Q: What surface of the target does this binder cover?

A: It covers a mostly helical face of a bacterial rubrerythrin diiron-binding domain-containing protein, where aromatic and aliphatic side chains lie among charged ones. The 63-residue minibinder meets it with its second helix. Every structure here, and every gain, loss or lack of change, is computed rather than measured.

Q: Here is the target: MNIFDFAMQMEKDGEEYYREIARKTKDRGIETIMNMLAEEEVKHYQILLEMKTRTPKVPETKILANVKNIFAEMKERHEEPSPDQPQIEMYKKARELEKKSQDFYEEKSGVVETEEQKEILLKLADEEKRHFHIIENIITFVSRPHTWLENAEFKHLEDY

And here is the starting binder: SYEEEIARLEAELRILRPELAEVKKEAEETGEIYVKMLAHWVGFEIEEAERKLAEAKRKLAAQ

The first round makes W41H and E47M. Binder Trp41 rests against target Phe6, Met10, Lys100 and Phe104, while Glu47 touches target Met1 and hydrogen-bonds to its backbone. I only have budget for variants that improve binding. Does this qualify?

A: It doesn't; predicted binding goes down. His41 no longer reaches Phe104, and Met47 touches Met1 without the hydrogen bond. The smaller ring probably covers the nonpolar patch less well, though either substitution could contribute.

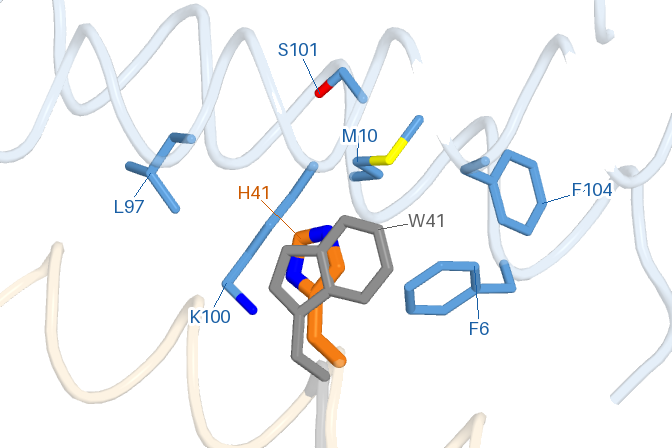
W41H near target Phe6, Met10, Lys100 and Phe104, with the old side chain gray, the new one orange and target residues blue. These views use one predicted model apiece and draw its polar contacts as dashes; only those that persist from model to model count as bonds in the text.

Q: Binder Glu32, in a loop, and Val42, in the second helix, make no lasting target contact. Tell me plainly whether E32M with V42I helps or harms.

A: It harms predicted binding. Neither new residue engages the target, so the contacts don't explain the loss.

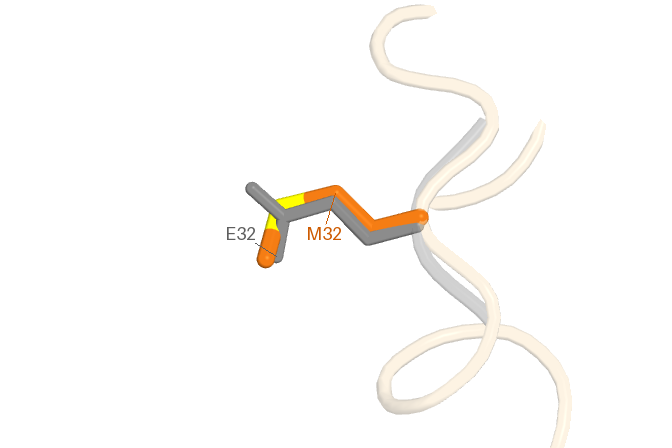
E32M, with no target residue close enough to draw.

Q: Binder Ile33 lies against target Glu16, Tyr17 and Glu20. Tyr34 meets target Tyr17, Lys93 and Leu97 and hydrogen-bonds to Glu96. Does I33M with Y34R strengthen binding?

A: No, modelled binding gets weaker. Met33 trades Glu20 for Asp13, and Arg34 keeps only Lys93. Losing the tyrosine's ring and hydroxyl is a plausible cause, but that change isn't isolated.

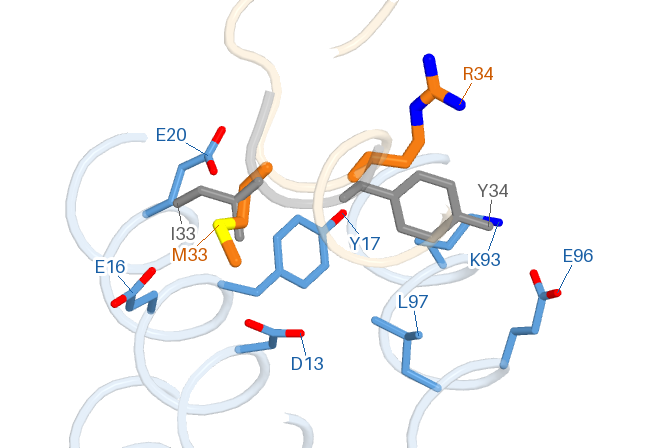
I33M and Y34R near target Glu16, Tyr17, Lys93 and Glu96.

Q: Binder Lys36 forms a salt bridge with target Glu16, and Glu45 grazes target Lys100. Does K36M with E45W earn a place in my budget?

A: It doesn't; computed binding drops. Met36 only brushes Asp13 and Glu16, and Trp45 hardly reaches Lys100. Two charges give way to hydrophobic groups that probably find little to bury against.

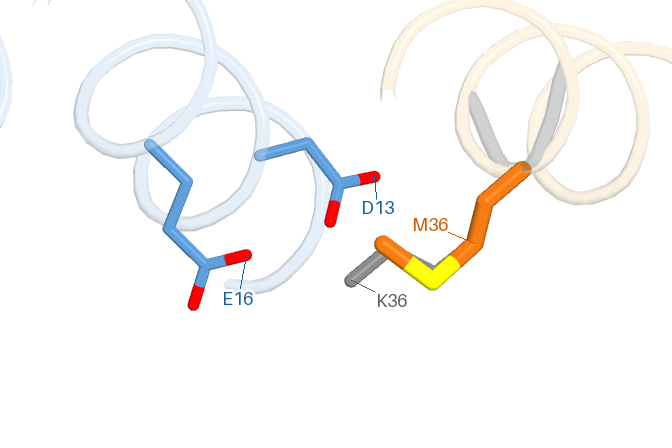
K36M beside target Asp13 and Glu16.

Q: Binder Phe44 sits against target Phe6, Phe104 and Lys108, and Glu47 bonds to target Met1. Does F44L with E47K help or harm?

A: It is predicted to harm. Leu44 keeps both phenylalanines but loses Lys108, and Lys47 only skims Met1. Binder Met37 also shifts from target Tyr17 to Gly14. Leucine may be too small to replace the ring.

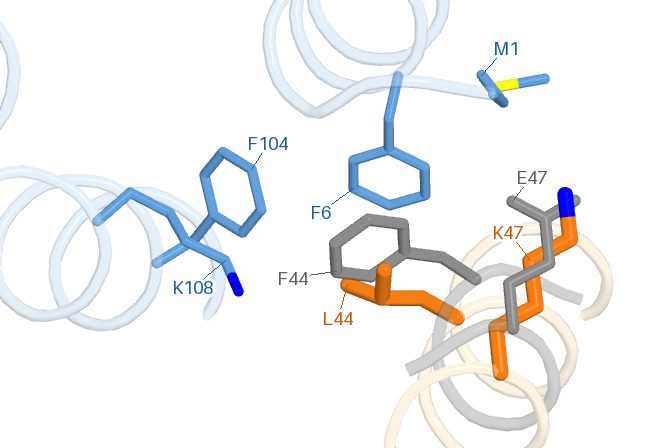
F44L and E47K near target Met1, Phe6, Phe104 and Lys108.

Q: Binder Lys36 pairs with target Glu16, while His40 touches target Gln9 and hydrogen-bonds to Asp13. Do K36P and H40N strengthen binding?

A: No, binding is expected to weaken. Asn40 keeps the hydrogen bond but loses Gln9, and Pro36 makes no stable contact. A new salt bridge from binder Glu32 to target Lys93 doesn't compensate. Proline lacks a backbone amide hydrogen and may also disturb the helix.

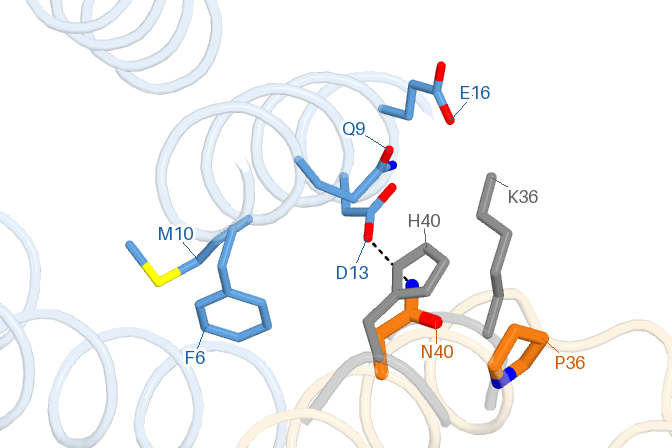
K36P and H40N near target Gln9, Asp13 and Glu16.

Q: E45D and E47N shorten the binder residues that graze target Lys100 and bond to target Met1. Does this pair qualify for my budget?

A: It doesn't; predicted binding is flat. Neither new residue holds on to the target, which suggests those two contacts contribute little.

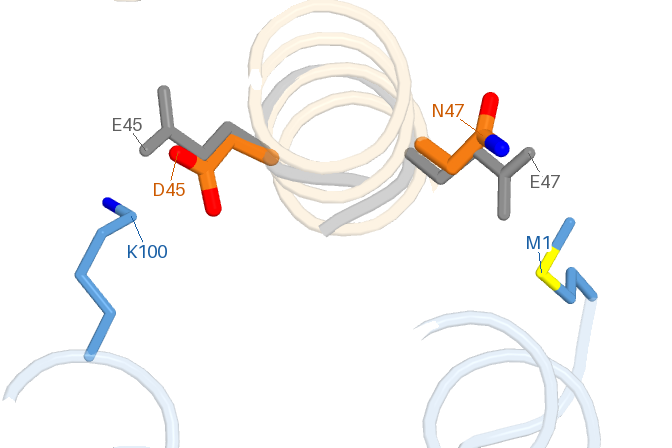
E45D and E47N with target Met1 and Lys100.

Q: Binder Ile33 touches target Glu16, Tyr17 and Glu20, and Phe44 touches target Phe6, Phe104 and Lys108. Plainly, does I33Y with F44I help or harm?

A: It greatly harms predicted binding. No reliable arrangement of the complex emerges, so new contacts can't be read. Tyrosine may crowd one end of the interface while isoleucine underfills the other.

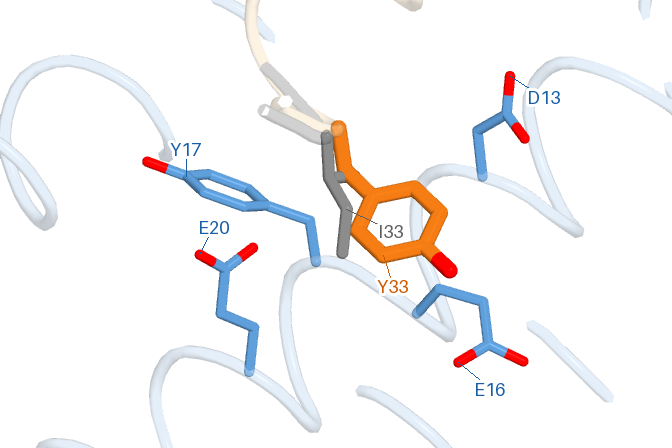
I33Y near target Asp13, Glu16, Tyr17 and Glu20.

Q: Binder Trp41 and Phe44 share target Phe6 and Phe104. Does W41S with F44M strengthen binding?

A: No, computed binding gets far weaker, and the binder can't be placed with confidence. Removing both rings probably strips away much of the interface's hydrophobic core.

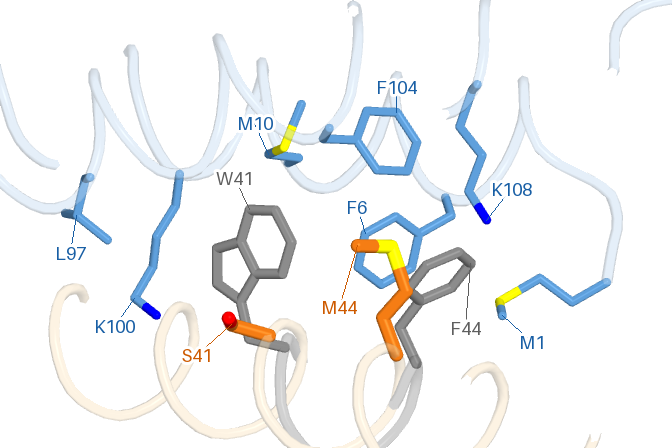
W41S and F44M near target Phe6, Met10, Phe104 and Lys108.

Q: Binder Tyr34 and His40 hydrogen-bond to target Glu96 and Asp13, respectively. Is Y34Q with H40Y worth my budget?

A: No, modelled binding falls sharply. Both hydrogen bonds disappear, Gln34 loses target Leu97, and Tyr40 lies against target Met10. Binder Ile33 and Met37 shift their contacts, and binder Lys52 gains a salt bridge to target Glu107. The original pair may help position the helix.

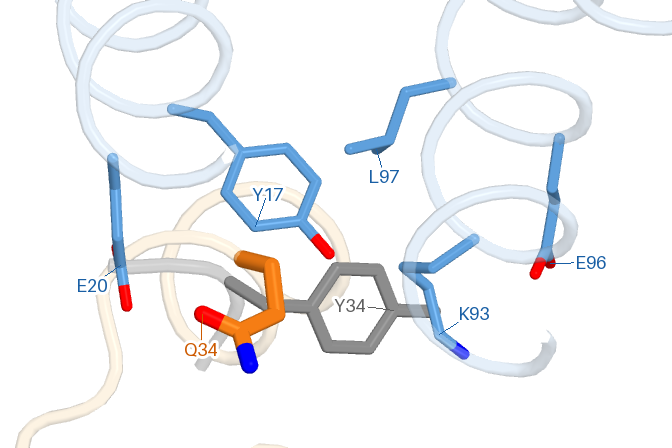
Y34Q near target Tyr17, Lys93, Glu96 and Leu97.

Q: F44I replaces the ring against target Phe6, Phe104 and Lys108, and E47F replaces the glutamate bonded to target Met1. Help or harm?

A: Harm, the prediction says. Ile44 retains only Phe6, and Phe47 touches Met1 without bonding. Binder His40 gains target Met10 but loses its bond to Asp13. A ring at 47 apparently can't make up for one lost at 44.

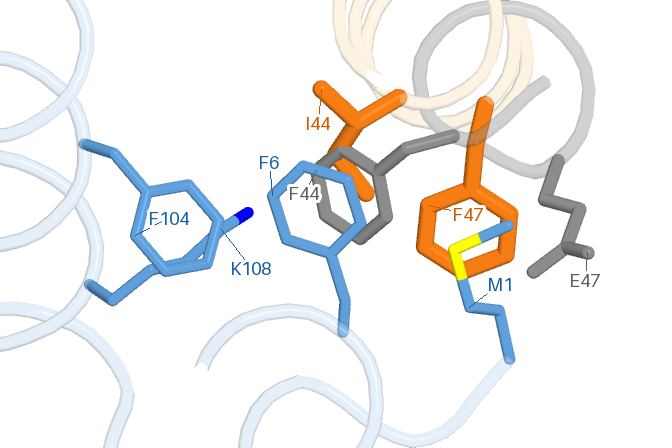
F44I and E47F near target Met1, Phe6, Phe104 and Lys108.

Q: With binder Ile33 on target Glu16, Tyr17 and Glu20, and Glu47 on target Met1, do I33L and E47S strengthen binding?

A: No, predicted binding stays about the same, and the starting design remains the running best. Leu33 keeps the same neighbors, as suits a similar aliphatic side chain, while Ser47 scarcely reaches Met1.

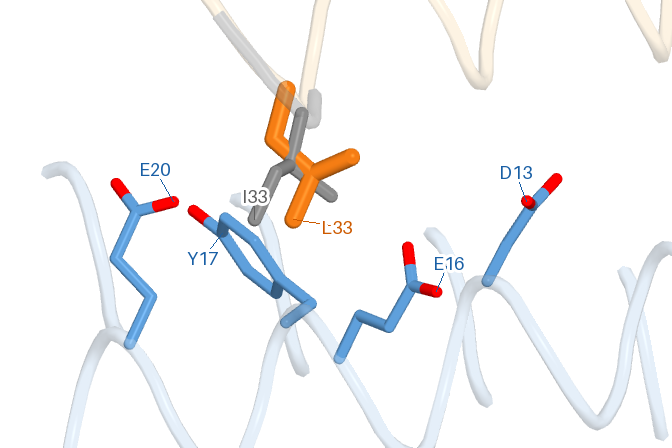
I33L near target Glu16, Tyr17 and Glu20.

Q: Binder Tyr34 lies on target Tyr17, Lys93 and Leu97, and binder Trp41 on target Phe6, Met10, Lys100 and Phe104. Does Y34R with W41Y qualify for my budget?

A: It doesn't; predicted binding plunges, and the binder's placement becomes uncertain. Weakening two aromatic anchors at once is the likely reason.

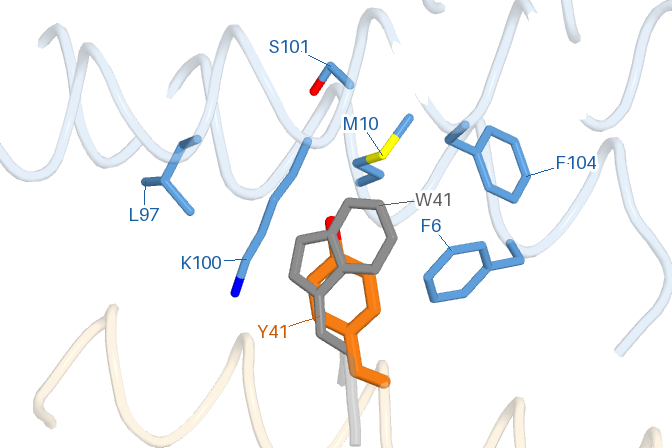
W41Y near target Phe6, Met10, Lys100 and Phe104.

Q: Binder Gly43 and Arg51 sit in the second helix without lasting target contacts. Tell me plainly whether G43E with R51Q helps or harms.

A: It helps predicted binding, and this becomes the running best. Neither new residue engages the target, so contacts don't explain the gain. Replacing flexible glycine may steady the helix, but neither substitution can be credited alone.

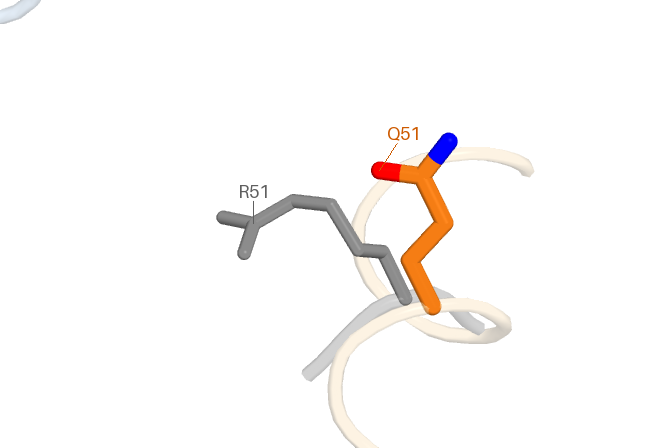
R51Q, with no target residue close enough to draw.

Q: With G43E and R51Q carried forward, binder Met37 touches target Asp13, Tyr17 and Leu97, and Glu47 bonds to target Met1. Does M37A with E47S strengthen binding?

A: Yes, it strengthens predicted binding, and both substitutions join the running best. Ala37 keeps Asp13 and Leu97 but loses Tyr17, Ser47 bonds to the Met1 backbone, and binder Lys36 loses its salt bridge. Small, helix-favoring alanine may let the helix settle better, though its effect isn't isolated.

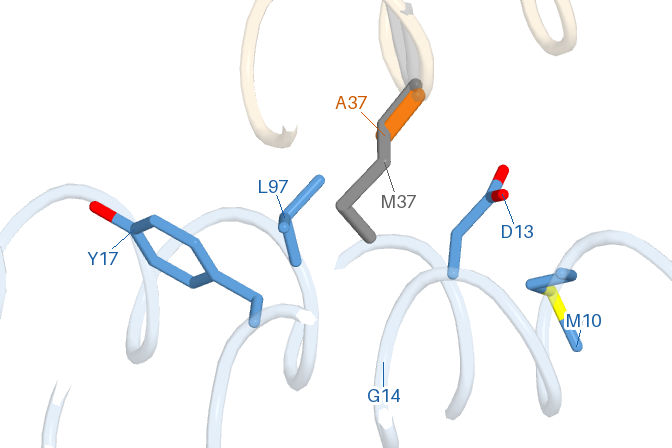
M37A near target Asp13, Gly14, Tyr17 and Leu97.

Q: Binder Trp41 still covers target Phe6, Met10, Lys100 and Phe104, and Phe44 now meets target Ile3 as well as Phe6, Phe104 and Lys108. Do W41Y and F44E qualify for my budget?

A: They don't; computed binding gets far weaker, with no trustworthy placement of the binder. A smaller ring and a carboxylate probably suit this nonpolar patch poorly.

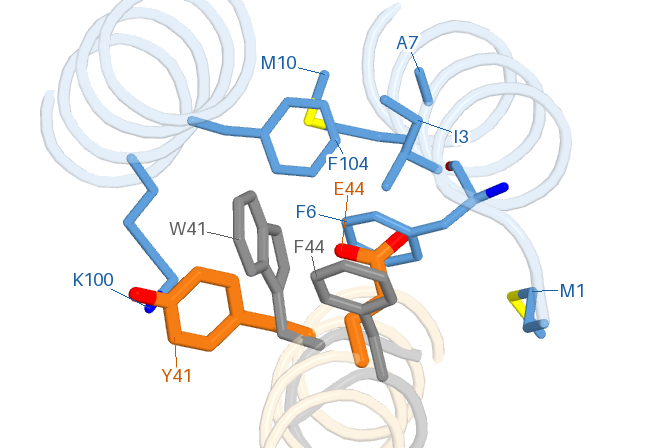
W41Y and F44E laid onto the earlier design's pose, near target Ile3, Phe6, Met10 and Phe104.

Q: Which design is best overall?

A: The one carrying M37A, G43E, E47S and R51Q. It is predicted to bind far better than the start, with a confidently modelled interface: SYEEEIARLEAELRILRPELAEVKKEAEETGEIYVKALAHWVEFEISEAEQKLAEAKRKLAAQ

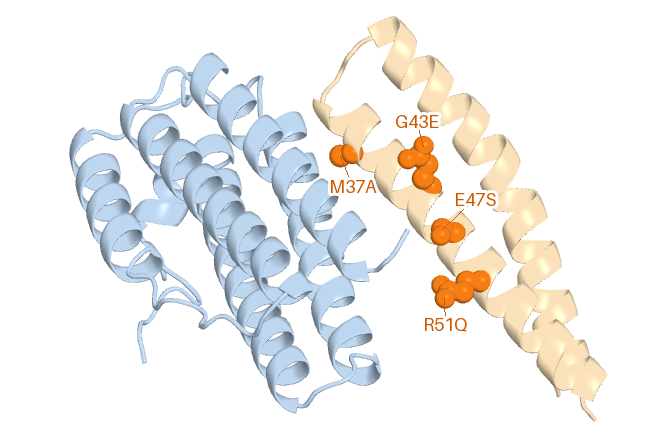
The final complex, with the target pale blue, the binder pale orange and the substituted side chains as orange spheres.

Q: What does this target want from a binder?

A: The predictions favor large aromatics, Trp41 and Phe44, over target Phe6 and Phe104, along with Tyr34 and His40, whose polar side chains bond to target Glu96 and Asp13. They favor isoleucine or leucine at binder position 33, and alanine at 37 paired with serine at 47. Binder Glu48 keeps its salt bridge to target Lys108, though its importance is untested. Away from the interface, Glu43 and Gln51 are favored together. The predictions argue against shrinking or charging the aromatic anchors and suggest caution with proline in the helix, though every substitution here is judged as part of a pair.